# Substitutions in a nanobody against a DUF982 domain-containing protein

The target is a DUF982 domain-containing protein from Hyphomicrobiales.

Target sequence: MWFQPPVSVMTDKPGLSISISSVERAAEQLLTWQESGPKWRLAVAACLDALGGKGTPDQARAAFVDAAKECGMWLGG

Starting nanobody, numbered sequentially along the chain: QLQLVESGGGLVQAGGSMRLSCAASRNIADDIMGWHRQAPGKQRELVAKIWANLTYYADSVKGRFTISRDNTKNTVYLQMNSLKVEDTAVYYCAALDVYRDRDYWGQGTQVTVSS

Modelled complex:
Amino acid sequence: MWFQPPVSVMTDKPGLSISISSVERAAEQLLTWQESGPKWRLAVAACLDALGGKGTPDQARAAFVDAAKECGMWLGG
Amino acid sequence: QLQLVESGGGLVQAGGSMRLSCAASRNIADDIMGWHRQAPGKQRELVAKIWANLTYYADSVKGRFTISRDNTKNTVYLQMNSLKVEDTAVYYCAALDVYRDRDYWGQGTQVTVSS
């Protein structure tokens, strides 16, 4: 389930980033983050809803951006 | 309310294998399930997570540990192979109910790896 524009996030390696363009990739990325704050939990729920046909990729993208900002991993998008 | 009960821990020689189980008191298909561990004097650390068909592993256990789940039994497993002394810890099962924003933890099971 694709979304646009891509979301750029940091990795655990300094100076390295990745670009996320799908709900499936966003869900995988959320699993790598150790923090489980409120925005992270909303993003997991939004991804689950989109994959189950109860939500949209754009809703999942927006929640994923909020989660990335919450944990300090967001770079752009 | 969710109760989690770990089992399967014990003493094992380095290089050996062990499987942990975590029985849940309700269906866990929508939950993020995970294993954490805490060695004496250290902070609790994530070992593995499973969510639907997605899995994540800490770097220290990749290739040696496998998380899996049987939804018909409401049970999560951690298969631990090629065990090392540094894997010695209390292992905790955890569940995140993402819709209710609540975490649940088991009481832990001791794993001791002897050289």
């Amino acid at each position: 389930m694709w979304f646009q524009p891509p979301v750029s996030v940091m990795t655990d390696k300094p100076g390295l980033s990745i670009s996320i363009s799908s709900v499936e990739r966003a869900a995988e990325q959320l699993l790598t983050w150790q923090e489980s704050g409120p925005k992270w939990r909303l993003a997991v729920a939004a991804c689950l809803d989109a994959l189950g046909g109860k939500g949209t990729p754009d809703q999942a993208r927006a929640a994923f951006v909020d989660a990335a900002k919450e944990c300090g991993m967001w770079l752009g998008g | 309310q969710l109760q989690l009960v770990e089992s399967g821990g014990g003493l094992v020689q380095a290089g050996g294998s062990m499987r942990l189980s975590c029985a849940a008191s309700r269906n866990i298909a929508d939950d993020i399930m995970g294993w954490h561990r805490q060695a004496p004097g250290k902070q609790r650390e994530l070992v593995a997570k499973i969510w639907a068909n997605l899995t994540y592993y800490a770097d220290s256990v990749k290739g040696r540990f496998t998380i899996s789940r049987d939804n018909t039994k409401n049970t999560v497993y951690l298969q631990m192979n090629s065990l090392k002394v540094e894997d010695t810890a209390v292992y905790y099962c955890a569940a995140l109910d993402v819709y209710r924003d609540r975490d649940y933890w088991g009481q832990g099971t001791q794993v001791t790896v002897s050289s």

All structures and outcomes here are computed rather than measured, so real binding may differ.

## Step 1: K49F

The predicted binding outcome for K49F, against the starting design as parent, is a loss. In the binder's CDR2, Lys49 lies against target Leu31 and hydrogen-bonds to the backbone of Leu31 and Trp33. Phenylalanine cannot donate those bonds, a likely reason, though the variant has no reliable pose.

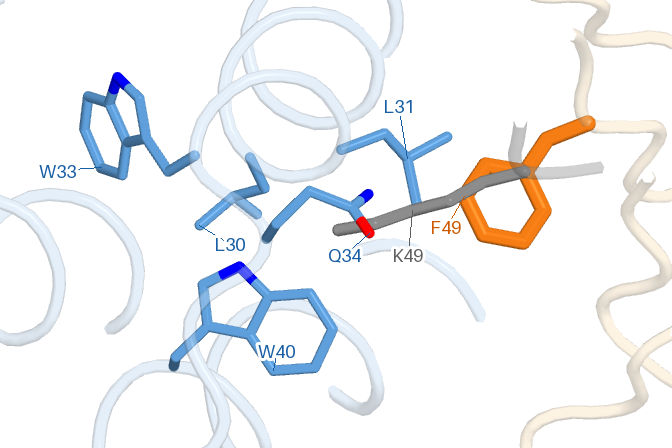
K49F near target Leu31 and Trp33, with the old side chain gray, the new one orange and target residues blue. Here and below, any dashes link polar atoms that lie close in one sampled model; the text goes by what most predictions agree on, which may be fewer bonds.

## Step 2: L54N

With L54N, predicted binding suffers. The binder's Leu54, also in CDR2, rests on the target helix at Ala27 and Glu28. Asparagine cannot be placed with confidence, but its polar amide is probably a poorer cover for the carbon atoms there.

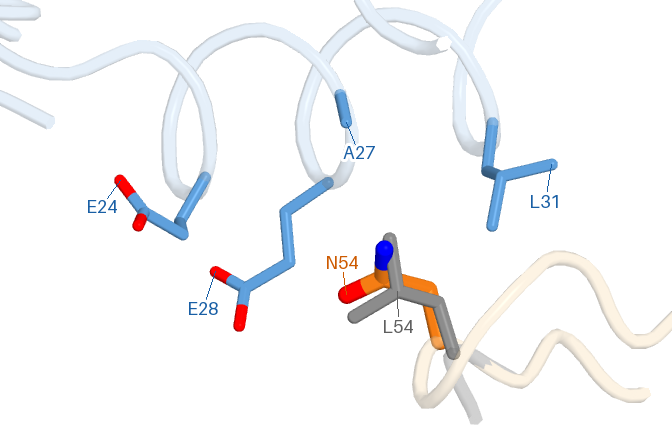
L54N beside target Ala27 and Glu28.

## Step 3: D101Y

Computed for D101Y: essentially unaltered binding. Asp101 in CDR3 holds target Arg41 through a salt bridge, a backbone hydrogen bond and packing. Tyrosine gives up both polar interactions and lies against target Arg41 and Leu42, which may be an even trade. The parent stays.

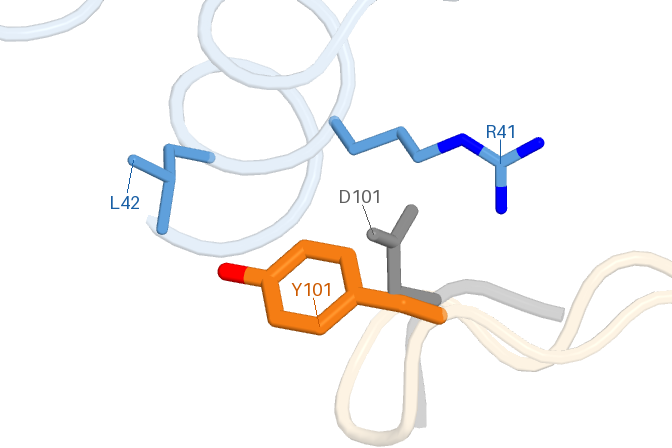
D101Y with target Arg41 and Leu42.

## Step 4: D103S

The D103S variant is expected to bind about as tightly as the parent. Asp103 in CDR3 also forms a salt bridge with target Arg41, which serine only grazes, while binder Val98 picks up target Leu48. The bridge seems dispensable, perhaps because Asp101 remains, but the substitution is not kept.

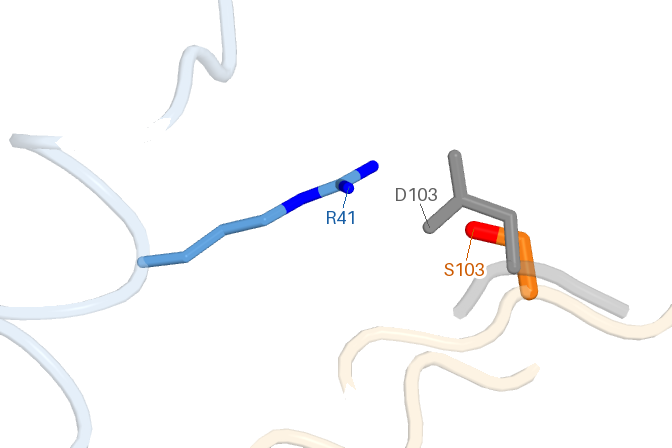
D103S next to target Arg41.

## Step 5: V98E

For V98E, the modelled outcome relative to the parent is a loss. Val98 in CDR3 sits on target Val44 and Ala45, a nonpolar stretch of helix. No dependable pose emerges for glutamate, whose charge would presumably be costly to bury there.

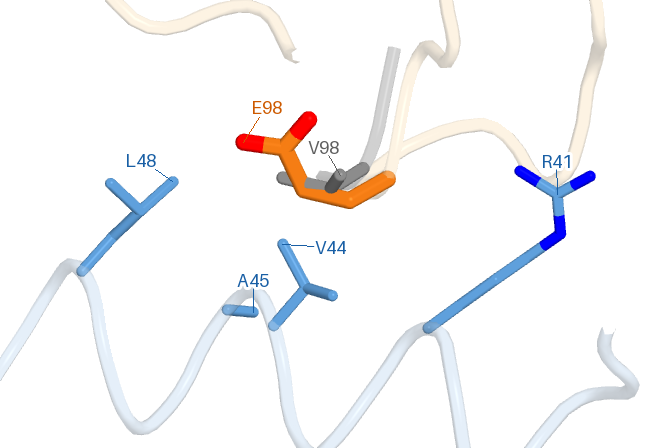
V98E facing target Val44 and Ala45.

## Step 6: K49V

As for K49V, computed binding suffers. Valine has neither the reach of the binder's lysine nor the amine that bonds to the target backbone at Leu31 and Trp33. That could explain the result, although the new contacts are uncertain.

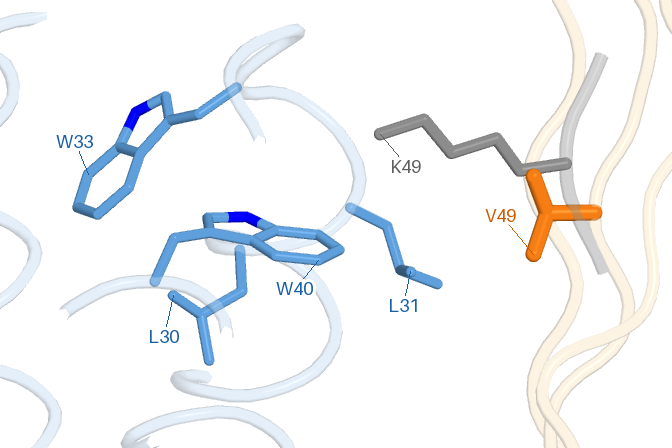
K49V with target Leu31, Trp33 and Trp40.

## Step 7: K49L

Computed for K49L: weaker binding to the target, again without a trustworthy pose. Leucine might mimic the lysine's hydrocarbon stem against target Leu31, but not its bonds to the backbone. Hydrophobic replacements of three shapes all fall short, which points to the amine as the important part.

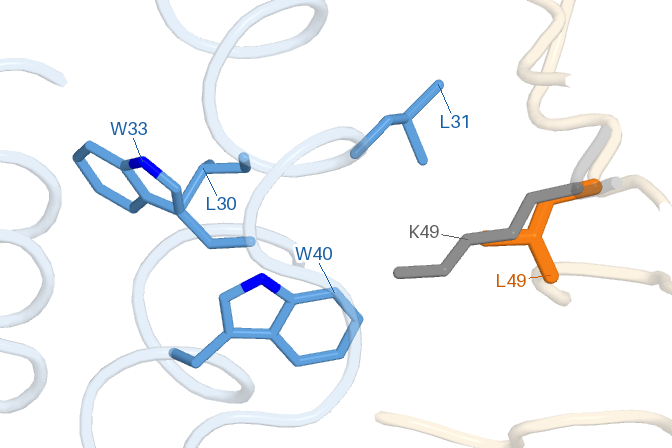
K49L near target Leu30, Leu31 and Trp33.

## Step 8: L96F

Taken alone, L96F is predicted to tighten binding over the parent. Both side chains at this CDR3 position contact target Trp40 and Arg41, and binder Val98 now also reaches target Leu48. The flat ring plausibly fits the indole and the arginine stem better than leucine does. This variant becomes the parent.

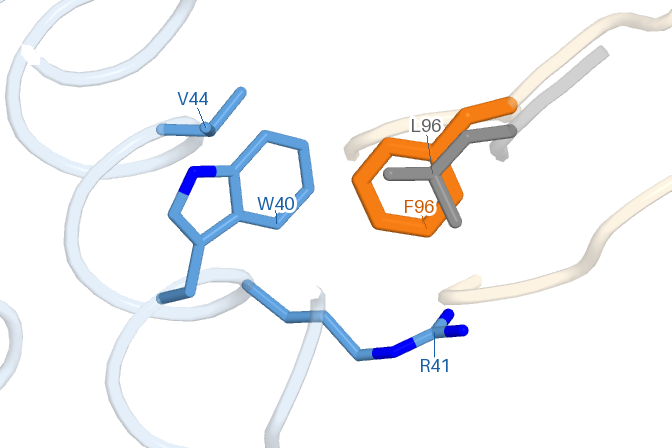
L96F against target Trp40, Arg41 and Val44.

## Step 9: Y99E

The predicted outcome for Y99E, compared with the new parent, is a large loss. Tyr99 in CDR3 lies across target Ala45, Leu48 and Asp49 and hydrogen-bonds to the aspartate. Glutamate's placement is unresolved, but it removes the ring and would probably repel that acid.

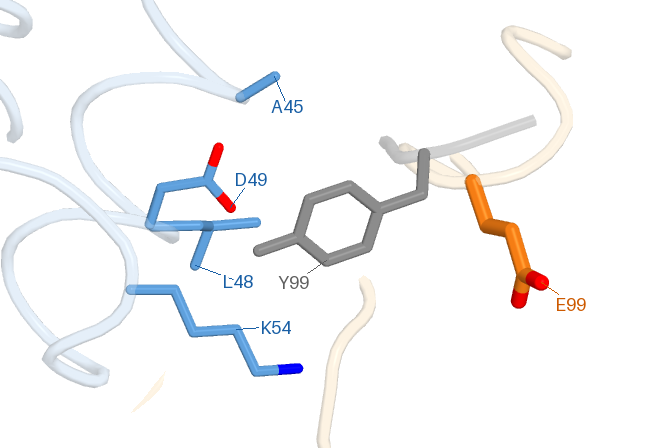
Y99E with target Ala45, Leu48 and Asp49.

## Step 10: W51Y

With W51Y, modelled binding suffers badly. Trp51 in CDR2 spans two helical segments of the target, touching Ala27 on one and Val44 and Leu48 on the other. Tyrosine yields no convincing pose, and its smaller ring may be unable to fill this broad hydrophobic space.

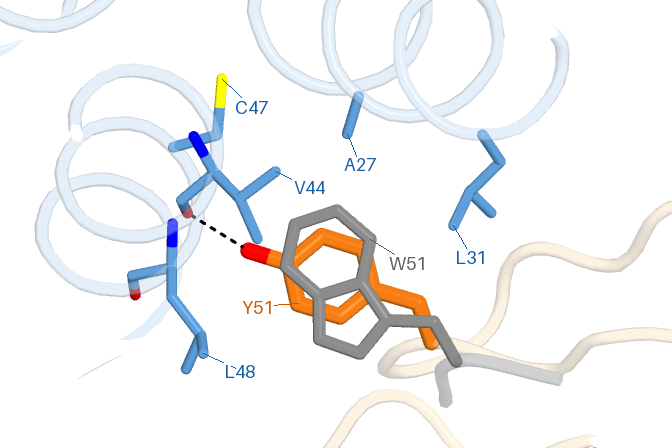
W51Y among target Ala27, Val44 and Leu48.

## Step 11: D101E

Computed for D101E: weaker binding than the parent. The binder's glutamate still touches target Arg41, but the salt bridge made by aspartate is gone. Since the charge is unchanged, the extra methylene probably carries the carboxylate out of position.

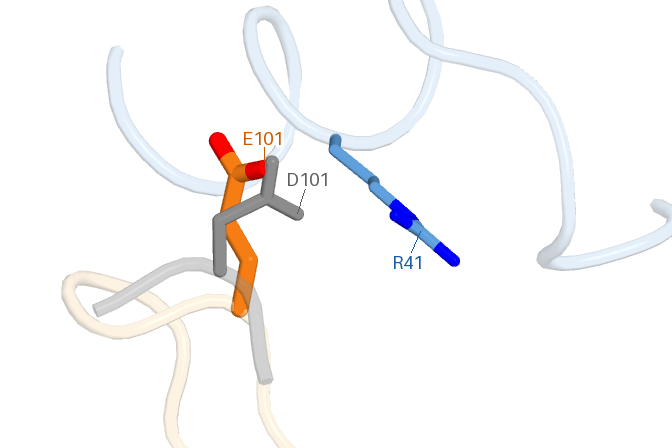
D101E beside target Arg41.

## Step 12: V98T

The V98T variant is expected to bind far less tightly than the parent. Binder Val98 now contacts target Val44, Ala45 and Leu48. Threonine has nearly the same shape, so the likely cost is a hydroxyl among nonpolar side chains. That agrees with V98E, though neither has a firm pose.

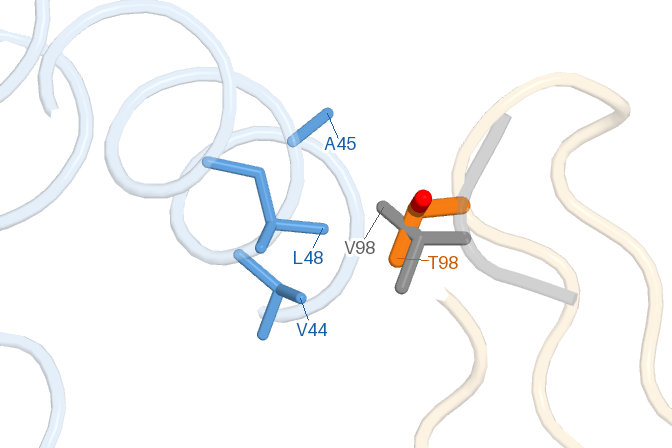
V98T facing target Val44, Ala45 and Leu48.

## Step 13: I32L

For I32L, the computed outcome against the parent is a gain. Ile32 in CDR1 touches target Trp40 and Val44, whereas leucine touches Trp40 and Leu31. Binder Phe96 takes up the contact with Val44, and Asp101 stops packing against target Arg41. The hydrophobic side chains seem to share the surface better, and I32L is carried forward with L96F.

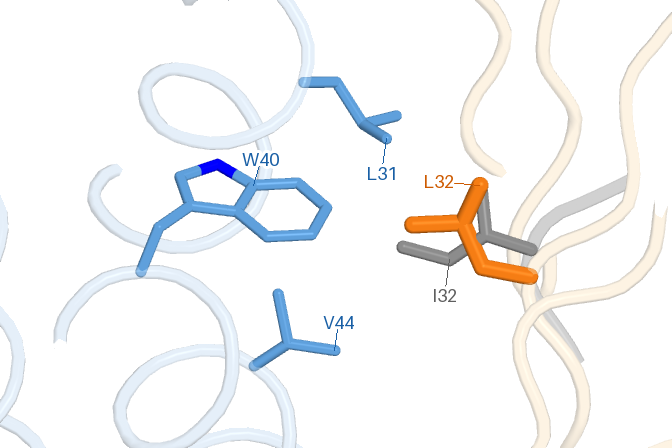
I32L with target Leu31, Trp40 and Val44.

## Step 14: Y99F

In the case of Y99F, predicted binding suffers heavily. The parent's Tyr99 rests on target Leu48 and Asp49 and hydrogen-bonds to the latter. Phenylalanine lacks only the hydroxyl, yet the complex can no longer be modelled confidently, suggesting that this bond is an anchor.

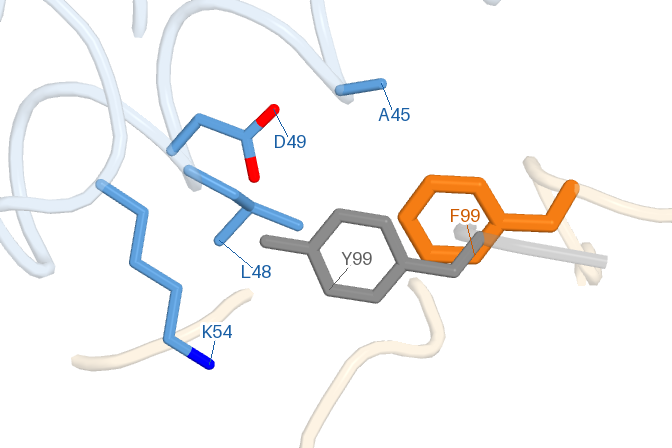
Y99F near target Leu48 and Asp49.

## Step 15: W51L

Computed for W51L: much weaker binding. Leucine keeps the tryptophan's contacts with target Leu31, Val44 and Leu48 but misses Ala27. Elsewhere, binder Lys49 loses its bond to target Trp33, Phe96 leaves target Val44, and Val98 leaves target Leu48. New packing of binder Tyr99 and Asp101 on target Ala45 and Arg41, respectively, does not compensate. The full indole may help seat its neighbours.

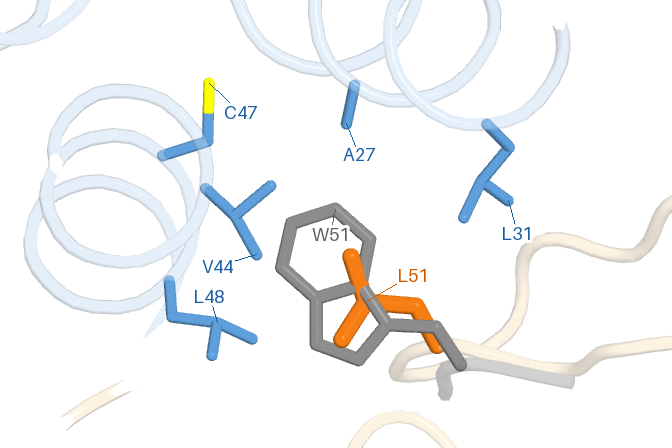
W51L among target Ala27, Leu31, Val44 and Leu48.

## Step 16: A52L

Taken alone, A52L is predicted to make binding far tighter than in the parent. Ala52 in CDR2 has no consistent contact with the target, while leucine reaches target Leu48. The added hydrophobic burial apparently outweighs binder Trp51 losing touch with target Leu31. This variant is the new parent.

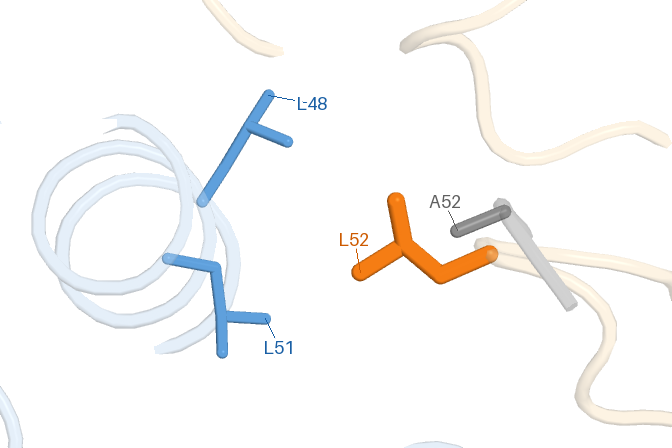
A52L beside target Leu48 and Leu51.

## Step 17: L54K

The modelled outcome for L54K, set against that parent, is a loss. The binder's lysine stays on target Glu28 without forming a salt bridge, and it gives up leucine's contact with target Ala27. As with asparagine, a polar side chain seems a poor exchange for nonpolar packing.

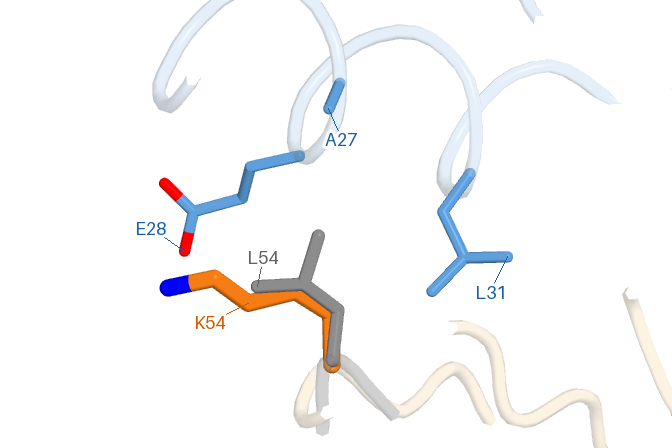
L54K with target Ala27 and Glu28.

## Step 18: F96E

With F96E, computed binding suffers severely. Binder Phe96 covers target Trp40, Arg41 and Val44, whereas glutamate packs only against Trp40 and forms a salt bridge with Arg41. Binder Val98 also loses target Leu48, while Tyr99 gains target Ala45. Another acid for this arginine appears to be worth much less than the ring's hydrophobic cover.

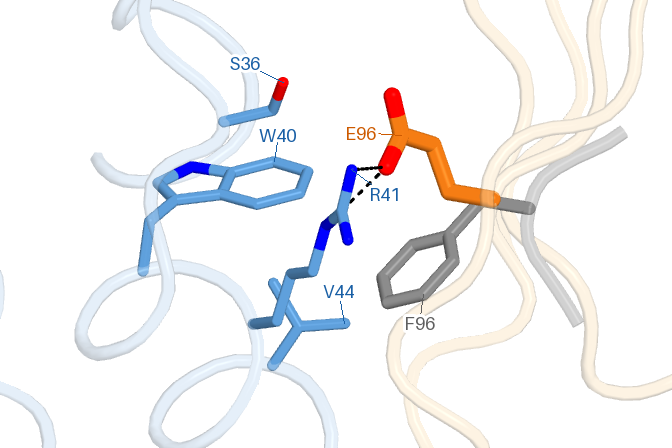
F96E against target Trp40, Arg41 and Val44.

## Step 19: D101Y

Computed for D101Y on the current parent: far weaker binding. Tyrosine keeps the backbone hydrogen bond to target Arg41 and lies against Arg41 and Leu42, but forfeits the salt bridge. The same substitution is neutral in step 3, so the bridge may matter more in the repacked interface, though the contacts do not fully explain the difference. The parent keeps Asp101.

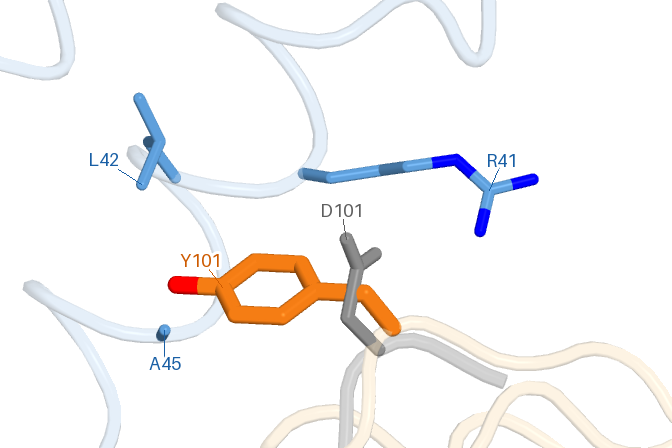
D101Y near target Arg41, Leu42 and Ala45.

## The design with I32L, A52L and L96F

The best design of the series carries I32L, A52L and L96F. It is predicted to bind far better than the start, and its interface is modelled with confidence.

Final sequence: QLQLVESGGGLVQAGGSMRLSCAASRNIADDLMGWHRQAPGKQRELVAKIWLNLTYYADSVKGRFTISRDNTKNTVYLQMNSLKVEDTAVYYCAAFDVYRDRDYWGQGTQVTVSS

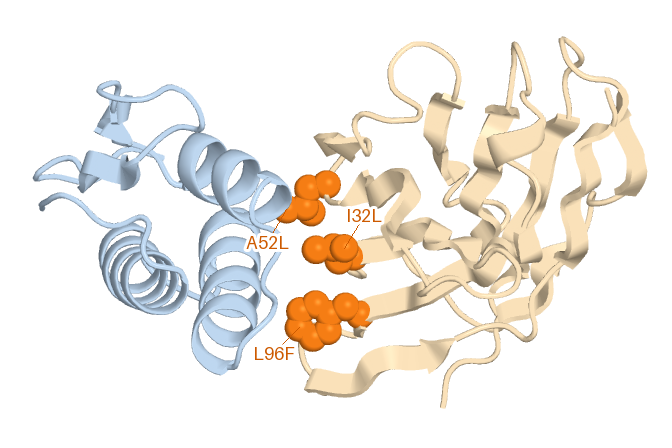
The whole final complex, with the target pale blue, the binder pale orange and side chains that differ from the start as orange spheres.

## What this target wants from a binder

The predictions favor hydrophobic cover for the target's helical surface at Ala27, Leu31, Trp40, Val44 and Leu48. On the binder, that means tryptophan at 51, phenylalanine at 96, valine at 98 and leucines at 32, 52 and 54. The largest predicted gain comes from extending position 52 to reach target Leu48.

Around this core, the predictions favor well-placed polar groups: binder Lys49 for the target backbone at Leu31 and Trp33, binder Tyr99 for target Asp49, and binder Asp101 for target Arg41. Binder Asp103 also pairs with that arginine but tolerates serine, at least in the starting design. In the final complex, binder Asp30 touches target Leu48, and binder Tyr56 contacts target Leu31, Thr32 and Gln34, but their importance is untested.

The changes to avoid in the binder, by these predictions, are hydrophobic replacements for Lys49, smaller side chains at 51, polar or charged ones at 54 and 98, an acid at 96, and loss of the Tyr99 hydroxyl. Even a conservative substitution, such as glutamate for Asp101 or threonine for Val98, can weaken predicted binding.